Substitutions in a minibinder against a DUF2188 protein

The target is a DUF2188 domain-containing protein from Rhodanobacteraceae.

Target sequence: MVVYTLKQADDGQWSICRLGMPLFTQMQLSPAIKLAREVARDEHHRNGQPTSVEMRGLGSLMRLAHFDRAAGTTAA

Starting binder sequence: SIEELEEILDELIDLLDNDSEDFLEKLGKIMERLQDIEEEFKEEPEDEEAKEILDNVINLLAFALEMFFEKIKKQ

Structure prediction before any mutation:
């Protein structure tokens, strides 16, 4: 499973890390969450890899999204 | 109701950067929608994807409240 993590830098700005590697930095919180969810969803749709988005808050990790179903692959 | 939960999640995400006076009003409406959804889940407990999304929304709600109270304490 591929995990996207939201981390807050010392200056209060947010970054999105894929498997510990920073991909996007210097973001506000709301746009960072939206982008992380969008990127995770796109990766899942492109290659079927299970993906999730996590953020550390209140002393624990919070999962903000999880994509592991074959959504949209079957024609109606 | 996964779509409804996703809508609530999107609204809550937008609320995290909301610095306006209607923060509590919007948060309250989100809480009402969540209560209605939780009552529906008592009747249909088998949807694990929906339960997982609900848990994510509740965690984000708690985070949003903490951020708001931190702002108030600094004033």
């Amino acid at each position: 499973m591929v995990v996207y993590t939201l981390k807050q830098a010392d200056d209060g700005q947010w970054s999105i890390c894929r498997l510990g590697m920073p991909l996007f930095t210097q973001m506000q919180l709301s746009p960072a969450i939206k982008l992380a969810r969008e990127v995770a969803r796109d990766e899942h749709h492109r290659n079927g890899q299970p993906t999730s988005v996590e953020m550390r808050g209140l002393g624990s990790l919070m999962r903000l999204a999880h994509f592991d179903r074959a959504a949209g692959t079957t024609a109606a | 109701s996964i779509e409804e939960l996703e809508e609530i999640l999107d609204e809550l995400i937008d609320l995290l950067d909301n610095d306006s006076e209607d923060f509590l009003e919007k948060l309250g409406k989100i809480m009402e929608r969540l209560q209605d959804i939780e009552e529906e889940f008592k009747e249909e407990p088998e949807d694990e994807e929906a339960k997982e999304i609900l848990d994510n929304v509740i965690n984000l709600l708690a985070f949003a409240l903490e951020m708001f109270f931190e702002k108030i304490k600094k004033q």

Every structure and binding effect described here is a computer prediction, with nothing measured.

What happens if the binder takes Leu16Pro, Asn18Ser and Glu32Lys together? Leu16 rests against target Leu29, while the other two have no lasting target contact. The predicted effect is strongly negative, and no reliable binding arrangement emerges. Proline could disrupt the end of the first helix, though its share of the damage is unknown.

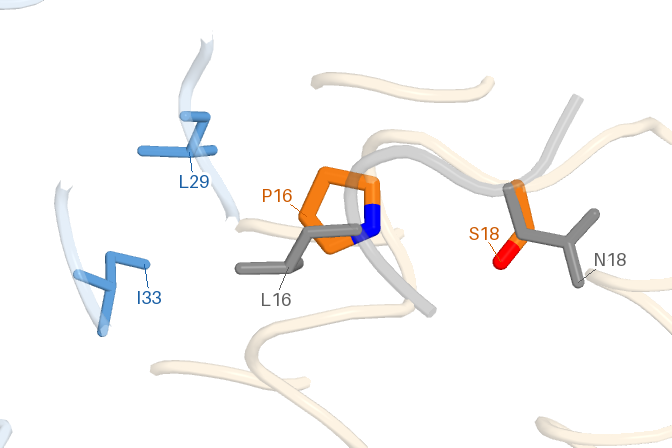
Leu16Pro and Asn18Ser near target Leu29 and Ile33, with old side chains gray, new ones orange and target residues blue. These views use one predicted model apiece and draw its polar contacts as dashes; only those that persist from model to model count as bonds in the text.

What about Glu66His, where the binder's third helix meets target Leu58? This is predicted to boost binding, so the variant becomes the parent sequence, the best so far and the basis for further substitutions. Histidine keeps the Leu58 contact, and binder Leu60 now reaches target Met62. A largely uncharged ring probably suits leucine better than a carboxylate does.

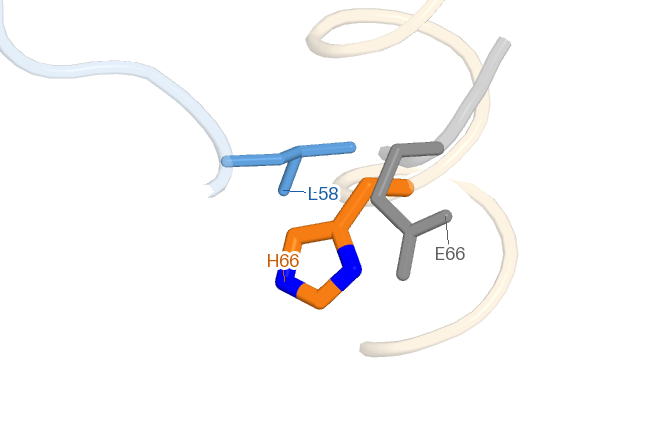
Glu66His beside target Leu58.

How do Leu9Val, Asp10Phe and Glu52Lys fare? Binder Leu9 grazes target Arg37 and Leu64, while Asp10 and Glu52 form salt bridges with target Arg37 and Arg63, respectively. The modelled interface deteriorates sharply, leaving no dependable placement. Removing both acids and presenting lysine to an arginine is a plausible cause.

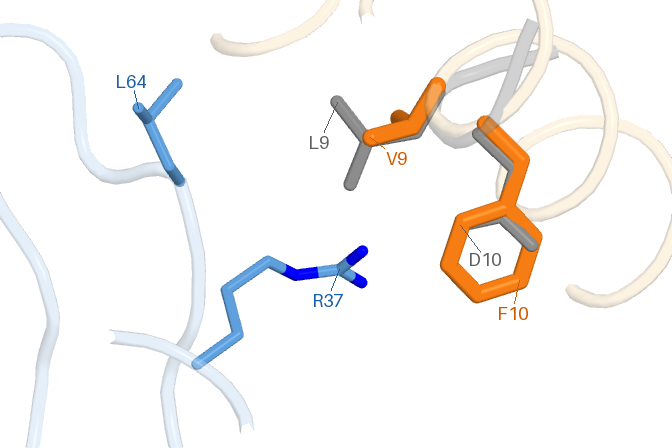
Leu9Val and Asp10Phe, overlaid on the parent's pose, with target Arg37 and Leu64.

Suppose we make Glu6Gln, Asp14Ile and Glu52Asp instead? These three binder acids pair with target Arg37, Lys34 and Arg63, in that order. The combination is expected to reduce affinity greatly, and its position on the target is uncertain. Two negative charges disappear and the third has a shorter reach, which may leave these basic residues poorly matched.

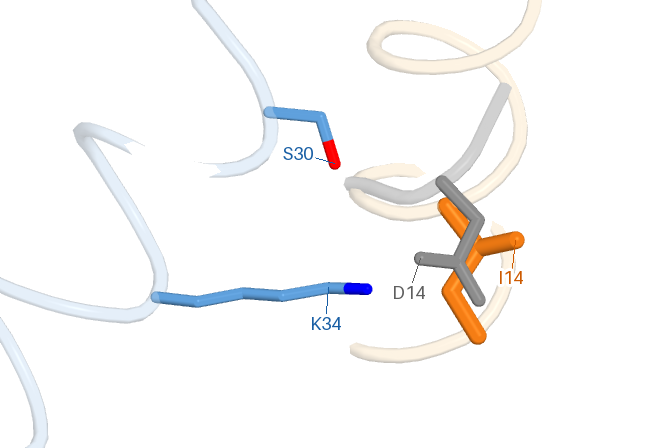
Asp14Ile, overlaid on the parent's pose, with target Ser30 and Lys34.

What if Glu6Gln comes with Leu34Ile and Asp55Ser? Of these binder residues, only Glu6 engages the target, through its bridge to Arg37. The predicted effect is positive, and all three enter the parent sequence. Gln6 merely brushes Arg37, and the other two remain out of contact. Binder Leu9 settles against target Leu64, while Ile13 loses target Lys34. The Glu6 bridge appears dispensable, but the contacts do not clearly explain the gain.

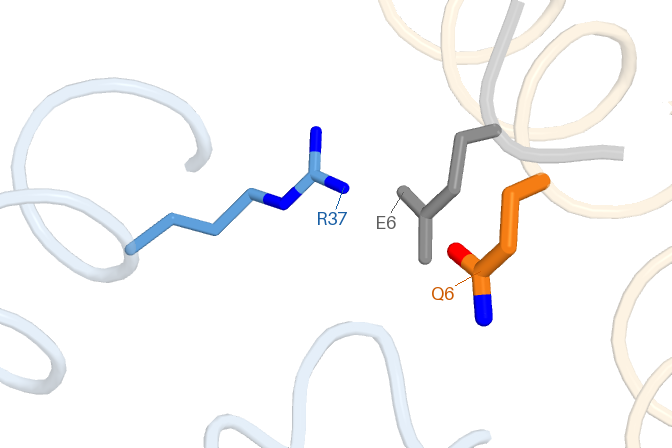
Glu6Gln beside target Arg37.

Where do Ile13Leu, Asp14Gly and Asn56Ala take us? Binder Ile13 lies against target Ile33 and Arg37 and makes a backbone hydrogen bond to Ser30. Asp14 pairs with target Lys34, and Asn56 hydrogen-bonds to the backbone of target Arg63. The variant is predicted to be highly deleterious. The binder shifts, with Leu13 against target Ser30, Ile33 and Lys34, Gly14 skimming Ser30, and Ala56 against Leu64. Both original hydrogen bonds and the salt bridges from positions 10 and 14 vanish, suggesting that these polar links hold the binder in register.

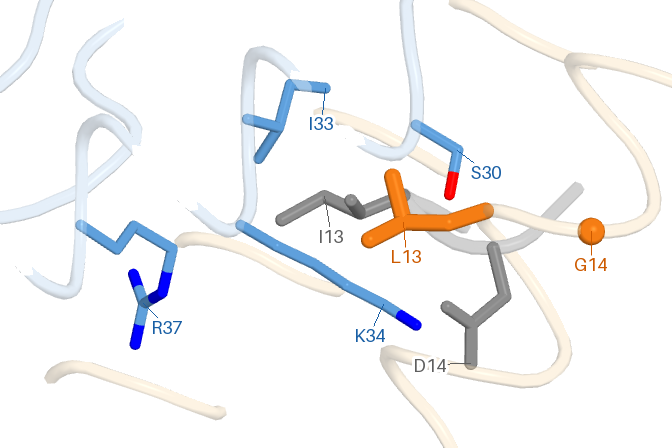
Ile13Leu and Asp14Gly with target Ser30, Ile33, Lys34 and Arg37.

What does Leu60Phe do, given that binder Leu60 touches target Met62 and Leu64? It is predicted to diminish binding. The ring keeps both partners and adds target Ile33 and Met55, but binder Asp17 loses its contact with target Leu29 and its hydrogen bond to the Ser30 backbone. In this setting, the extra bulk may come at the cost of fit elsewhere.

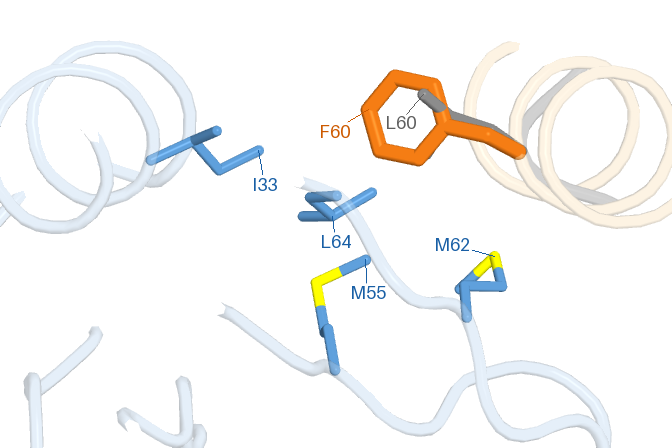
Leu60Phe among target Ile33, Met55, Met62 and Leu64.

Now, what of Ile13Val, Asn56Leu and Leu60Gln? Binder Ile13 sits on the target helix at Ser30, Ile33 and Arg37, Asn56 bonds to the target's Arg63 backbone, and Leu60 meets target Met62 and Leu64. The modelled interface deteriorates severely, with no trustworthy arrangement. Less hydrophobic bulk, a missing hydrogen-bonding group and an amide in a greasy patch could each contribute.

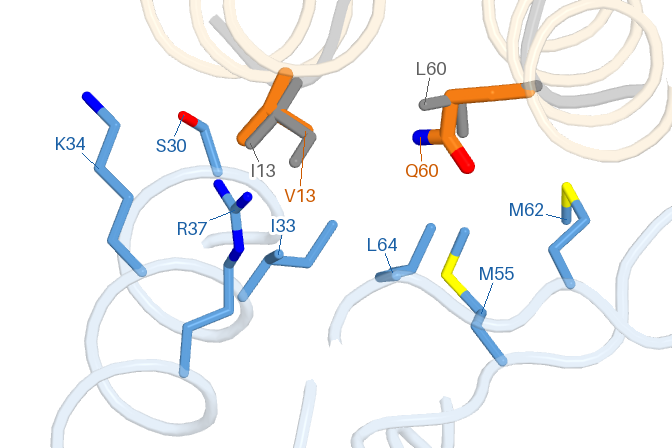
Ile13Val and Leu60Gln, overlaid on the parent's pose, with target residues including Ile33, Arg37, Met62 and Leu64.

How about Asn59Gln, at a binder position touching target Ser60 and Met62? This is predicted to be neutral, so the parent sequence stays. Glutamine keeps Met62 and hydrogen-bonds to Ser60, and binder Phe63 picks up target Leu58. The new bond may do little more than replace one with water.

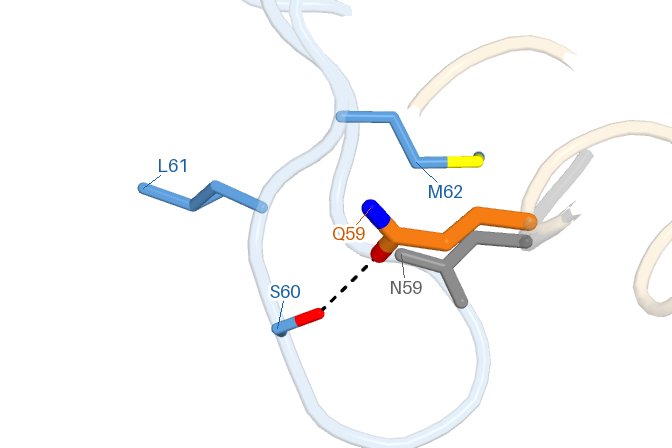
Asn59Gln beside target Ser60, Leu61 and Met62.

What follows from Leu9Pro, Asp10Gly and His66Met? These binder residues contact target Leu64, Arg37 and Leu58, respectively. The predicted effect is heavily negative, and the binder finds no convincing position. Adjacent proline and glycine probably destabilize the first helix while removing a salt bridge, so we learn little about methionine itself.

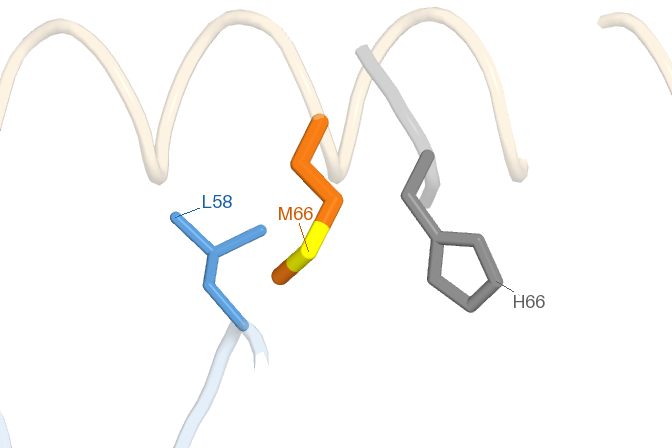
His66Met beside target Leu58.

And if we combine Asp10Glu, Asp17Glu and Asn59Phe? Binder Asp10 pairs with target Arg37, Asp17 nestles against target Leu29 and Ser30 and bonds to the latter's backbone, and Asn59 touches target Ser60 and Met62. This is expected to reduce affinity substantially, with no reliable complex to inspect. Charge is preserved, so the longer acids or the bulky ring may fit badly.

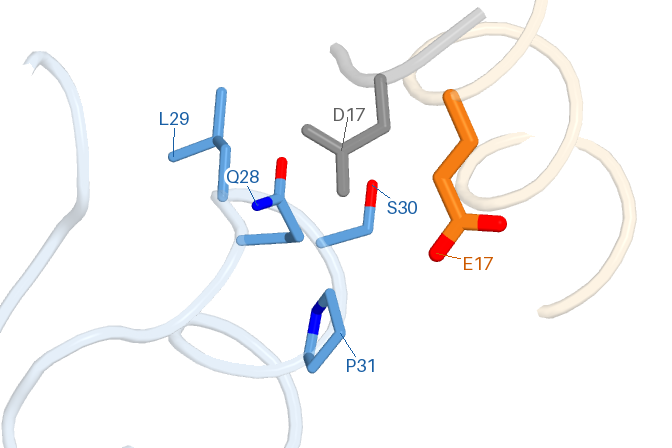
Asp17Glu with target Gln28, Leu29, Ser30 and Pro31.

What would you expect from Phe63Leu, where the binder's ring meets target Trp14, Met55, Gly57 and Met62? The substitution is predicted to be deleterious. Leucine touches only target Leu58, and binder Leu60 loses target Leu64, although Asn59 gains a hydrogen bond to target Ser60. The smaller side chain apparently cannot span this hydrophobic surface.

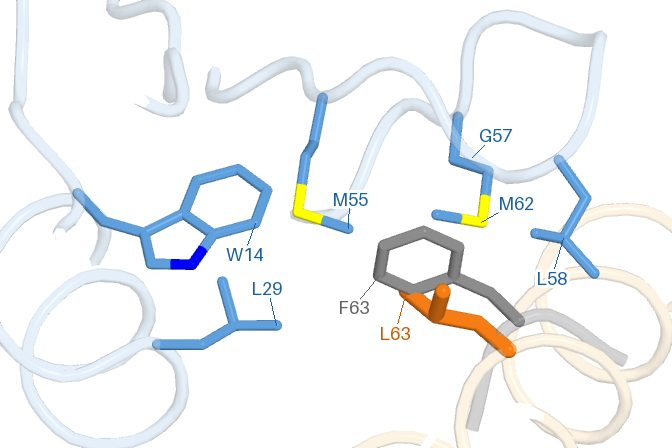
Phe63Leu with target Trp14, Leu29, Met55, Gly57, Leu58 and Met62.

How does Leu60Tyr behave in the binder's spot against target Met62 and Leu64? It is predicted to diminish binding drastically, leaving the placement unresolved. Phenylalanine cost less in the same parent sequence, so the added hydroxyl is the likely problem, perhaps crowded or lacking a hydrogen-bond partner.

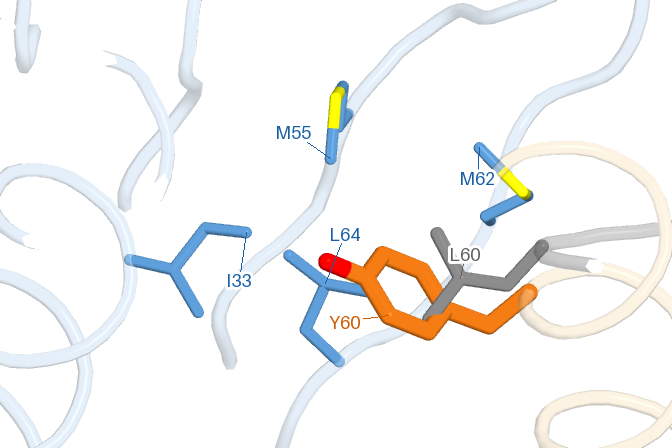
Leu60Tyr with target Ile33, Met55, Met62 and Leu64.

What if Leu60Phe is joined by Leu16Val and Asp47Ser? Binder Leu60 touches target Met62 and Leu64, Leu16 touches target Leu29, and Asp47 is in a loop without steady target contact. The modelled interface improves, and all three join the parent sequence. Phe60 again adds target Ile33 and Met55, Val16 meets target Leu29 and Ser30, and Ser47 stays out of contact. Binder Ile13 regains target Lys34, Phe63 loses target Met62, and this time Asp17 keeps its contacts. Since Leu60Phe alone was unfavorable, its companions matter. The smaller valine may let the binder accommodate the ring, though a role for Ser47 cannot be excluded.

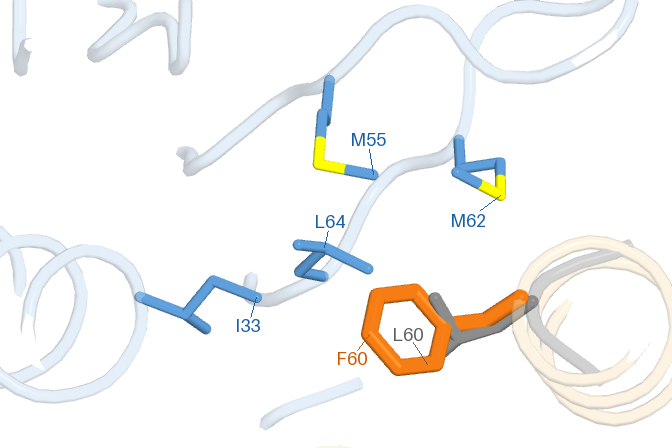
Leu60Phe with target Ile33, Met55, Met62 and Leu64.

What comes of Glu52Asn, at the binder's salt bridge with target Arg63? The predicted effect is negligible, and the parent sequence is retained. Asparagine makes no lasting contact, and binder Ile13 loses target Arg37. This bridge seems to contribute little here, perhaps because water competes for both charges.

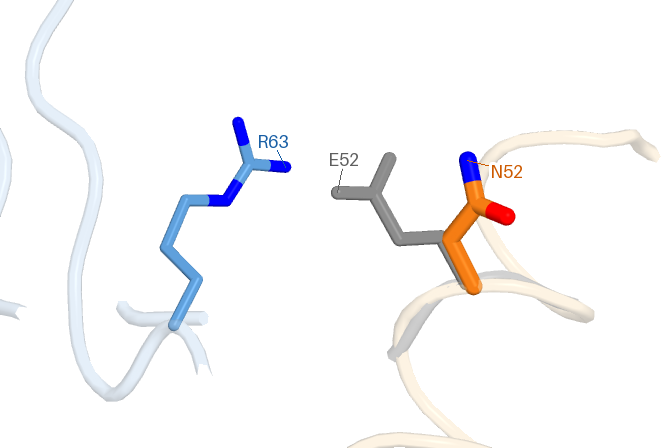
Glu52Asn near target Arg63.

What about Asn59Lys, with binder Asn59 now touching only target Met62? It is expected to enhance affinity and enters the parent sequence. Lysine lies along target Ser60 and Met62 and hydrogen-bonds to the Leu61 backbone. Binder Asn56 gains target Met62, while Ile13 loses target Arg37. Lysine's length probably lets it both pack along the strand and reach a backbone carbonyl, a bond glutamine did not make.

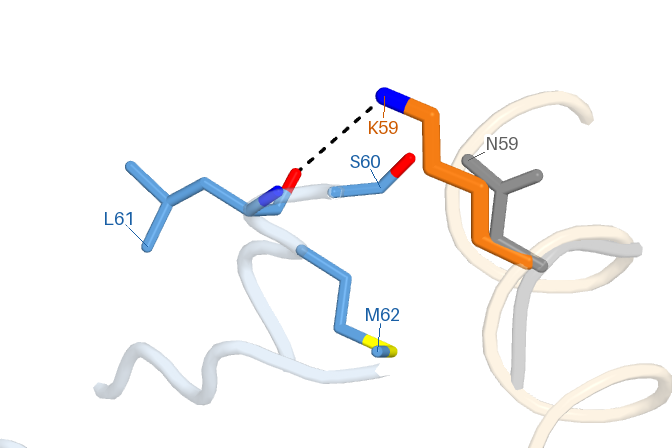
Asn59Lys beside target Ser60, Leu61 and Met62.

How do Asp19Ser, Asp22Ala and Asn56Asp compare? The first two binder residues are in a loop with no stable target contact, while Asn56 touches target Met62 and Arg63 and bonds to the latter's backbone. The variant is predicted to be neutral and is not carried forward. Asp56 preserves those contacts, and the loop positions gain none. Either small polar side chain can presumably accept the hydrogen bond.

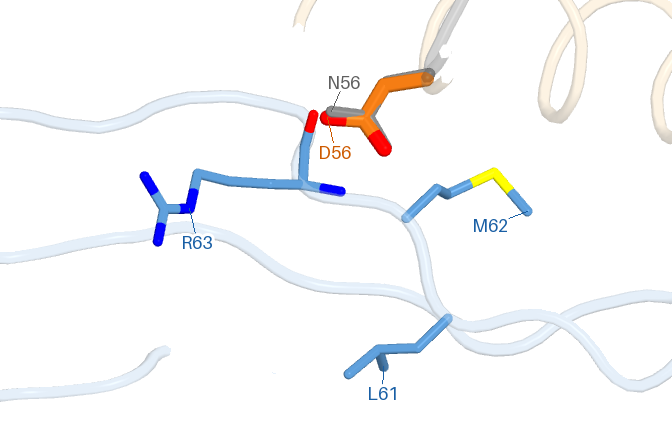
Asn56Asp with target Leu61, Met62 and Arg63.

Suppose the binder takes Leu9Ile, Asp10Asn and Phe60Arg? Leu9 contacts target Leu64, Asp10 pairs with target Arg37, and Phe60 sits among target Ile33, Met55, Met62 and Leu64. The predicted effect is profoundly negative, with no credible binding arrangement. Placing a charge in the hydrophobic patch is a likely cause, possibly compounded by losing the salt bridge.

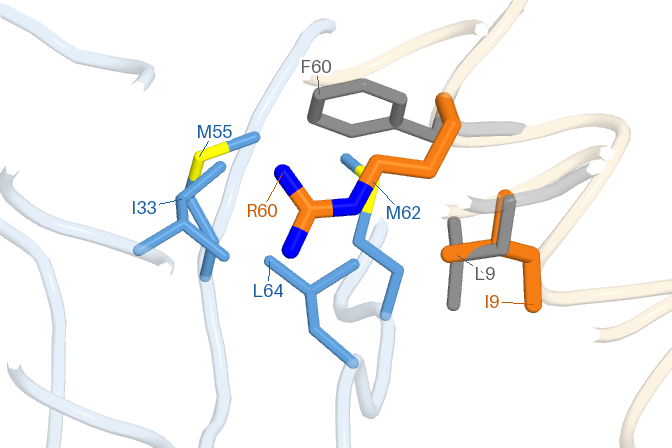
Phe60Arg and Leu9Ile, overlaid on the parent's pose, with target Ile33, Met55, Met62 and Leu64.

And Leu9Ile alone, at the binder's contact with target Leu64? The modelled interface deteriorates. Isoleucine touches the target's terminal Ala76 instead. Binder Ile13 regains target Arg37, but Asn56 loses target Met62 and Lys59 loses its backbone hydrogen bond. Branching closer to the helix backbone may alter how the binder sits.

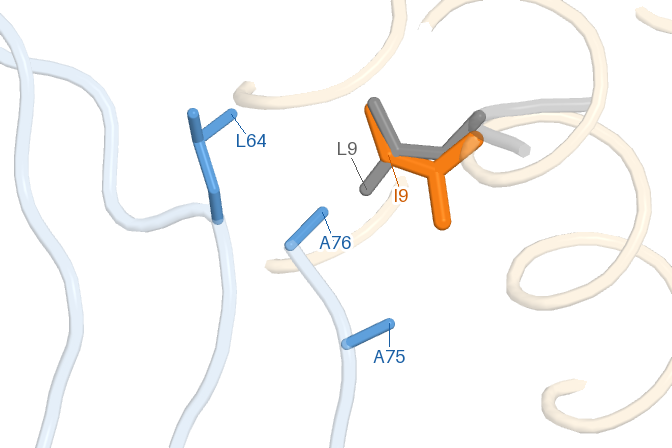
Leu9Ile with target Leu64, Ala75 and Ala76.

The best design overall carries Glu6Gln, Leu16Val, Leu34Ile, Asp47Ser, Asp55Ser, Asn59Lys, Leu60Phe and Glu66His. It is predicted to bind far better than the starting design, with a confidently modelled interface.

Final binder sequence: SIEELQEILDELIDLVDNDSEDFLEKLGKIMERIQDIEEEFKEEPESEEAKEILSNVIKFLAFALHMFFEKIKKQ

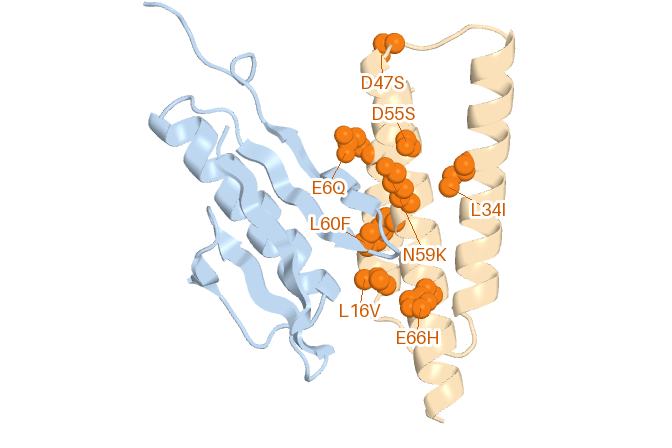
The final complex, with the target pale blue, the binder pale orange and side chains that differ from the start as orange spheres.

So what does this target want? The predictions favor a hydrophobic center, with binder Phe63 against target Trp14, Leu29, Met55 and Gly57, and Phe60 against target Ile33, Met55, Met62 and Leu64, the latter favored only when accompanied by Val16 and Ser47. Around it, the best design places Leu9 on target Leu64, Ile13 on the target helix, Val16 and Met67 on target Leu29, and His66 on target Leu58.

At the polar edges, the predictions favor keeping binder Asp10 and Asp14 opposite target Arg37 and Lys34, although neither was tested alone. Asp17, Asn or Asp at 56, and Lys59 supply hydrogen bonds to the target backbone, while the acids at 6 and 52 appear optional. The predictions argue against isoleucine at 9, leucine at 63 and tyrosine at 60. Less directly, they discourage other polar or charged groups at 60, and proline or glycine in the first helix.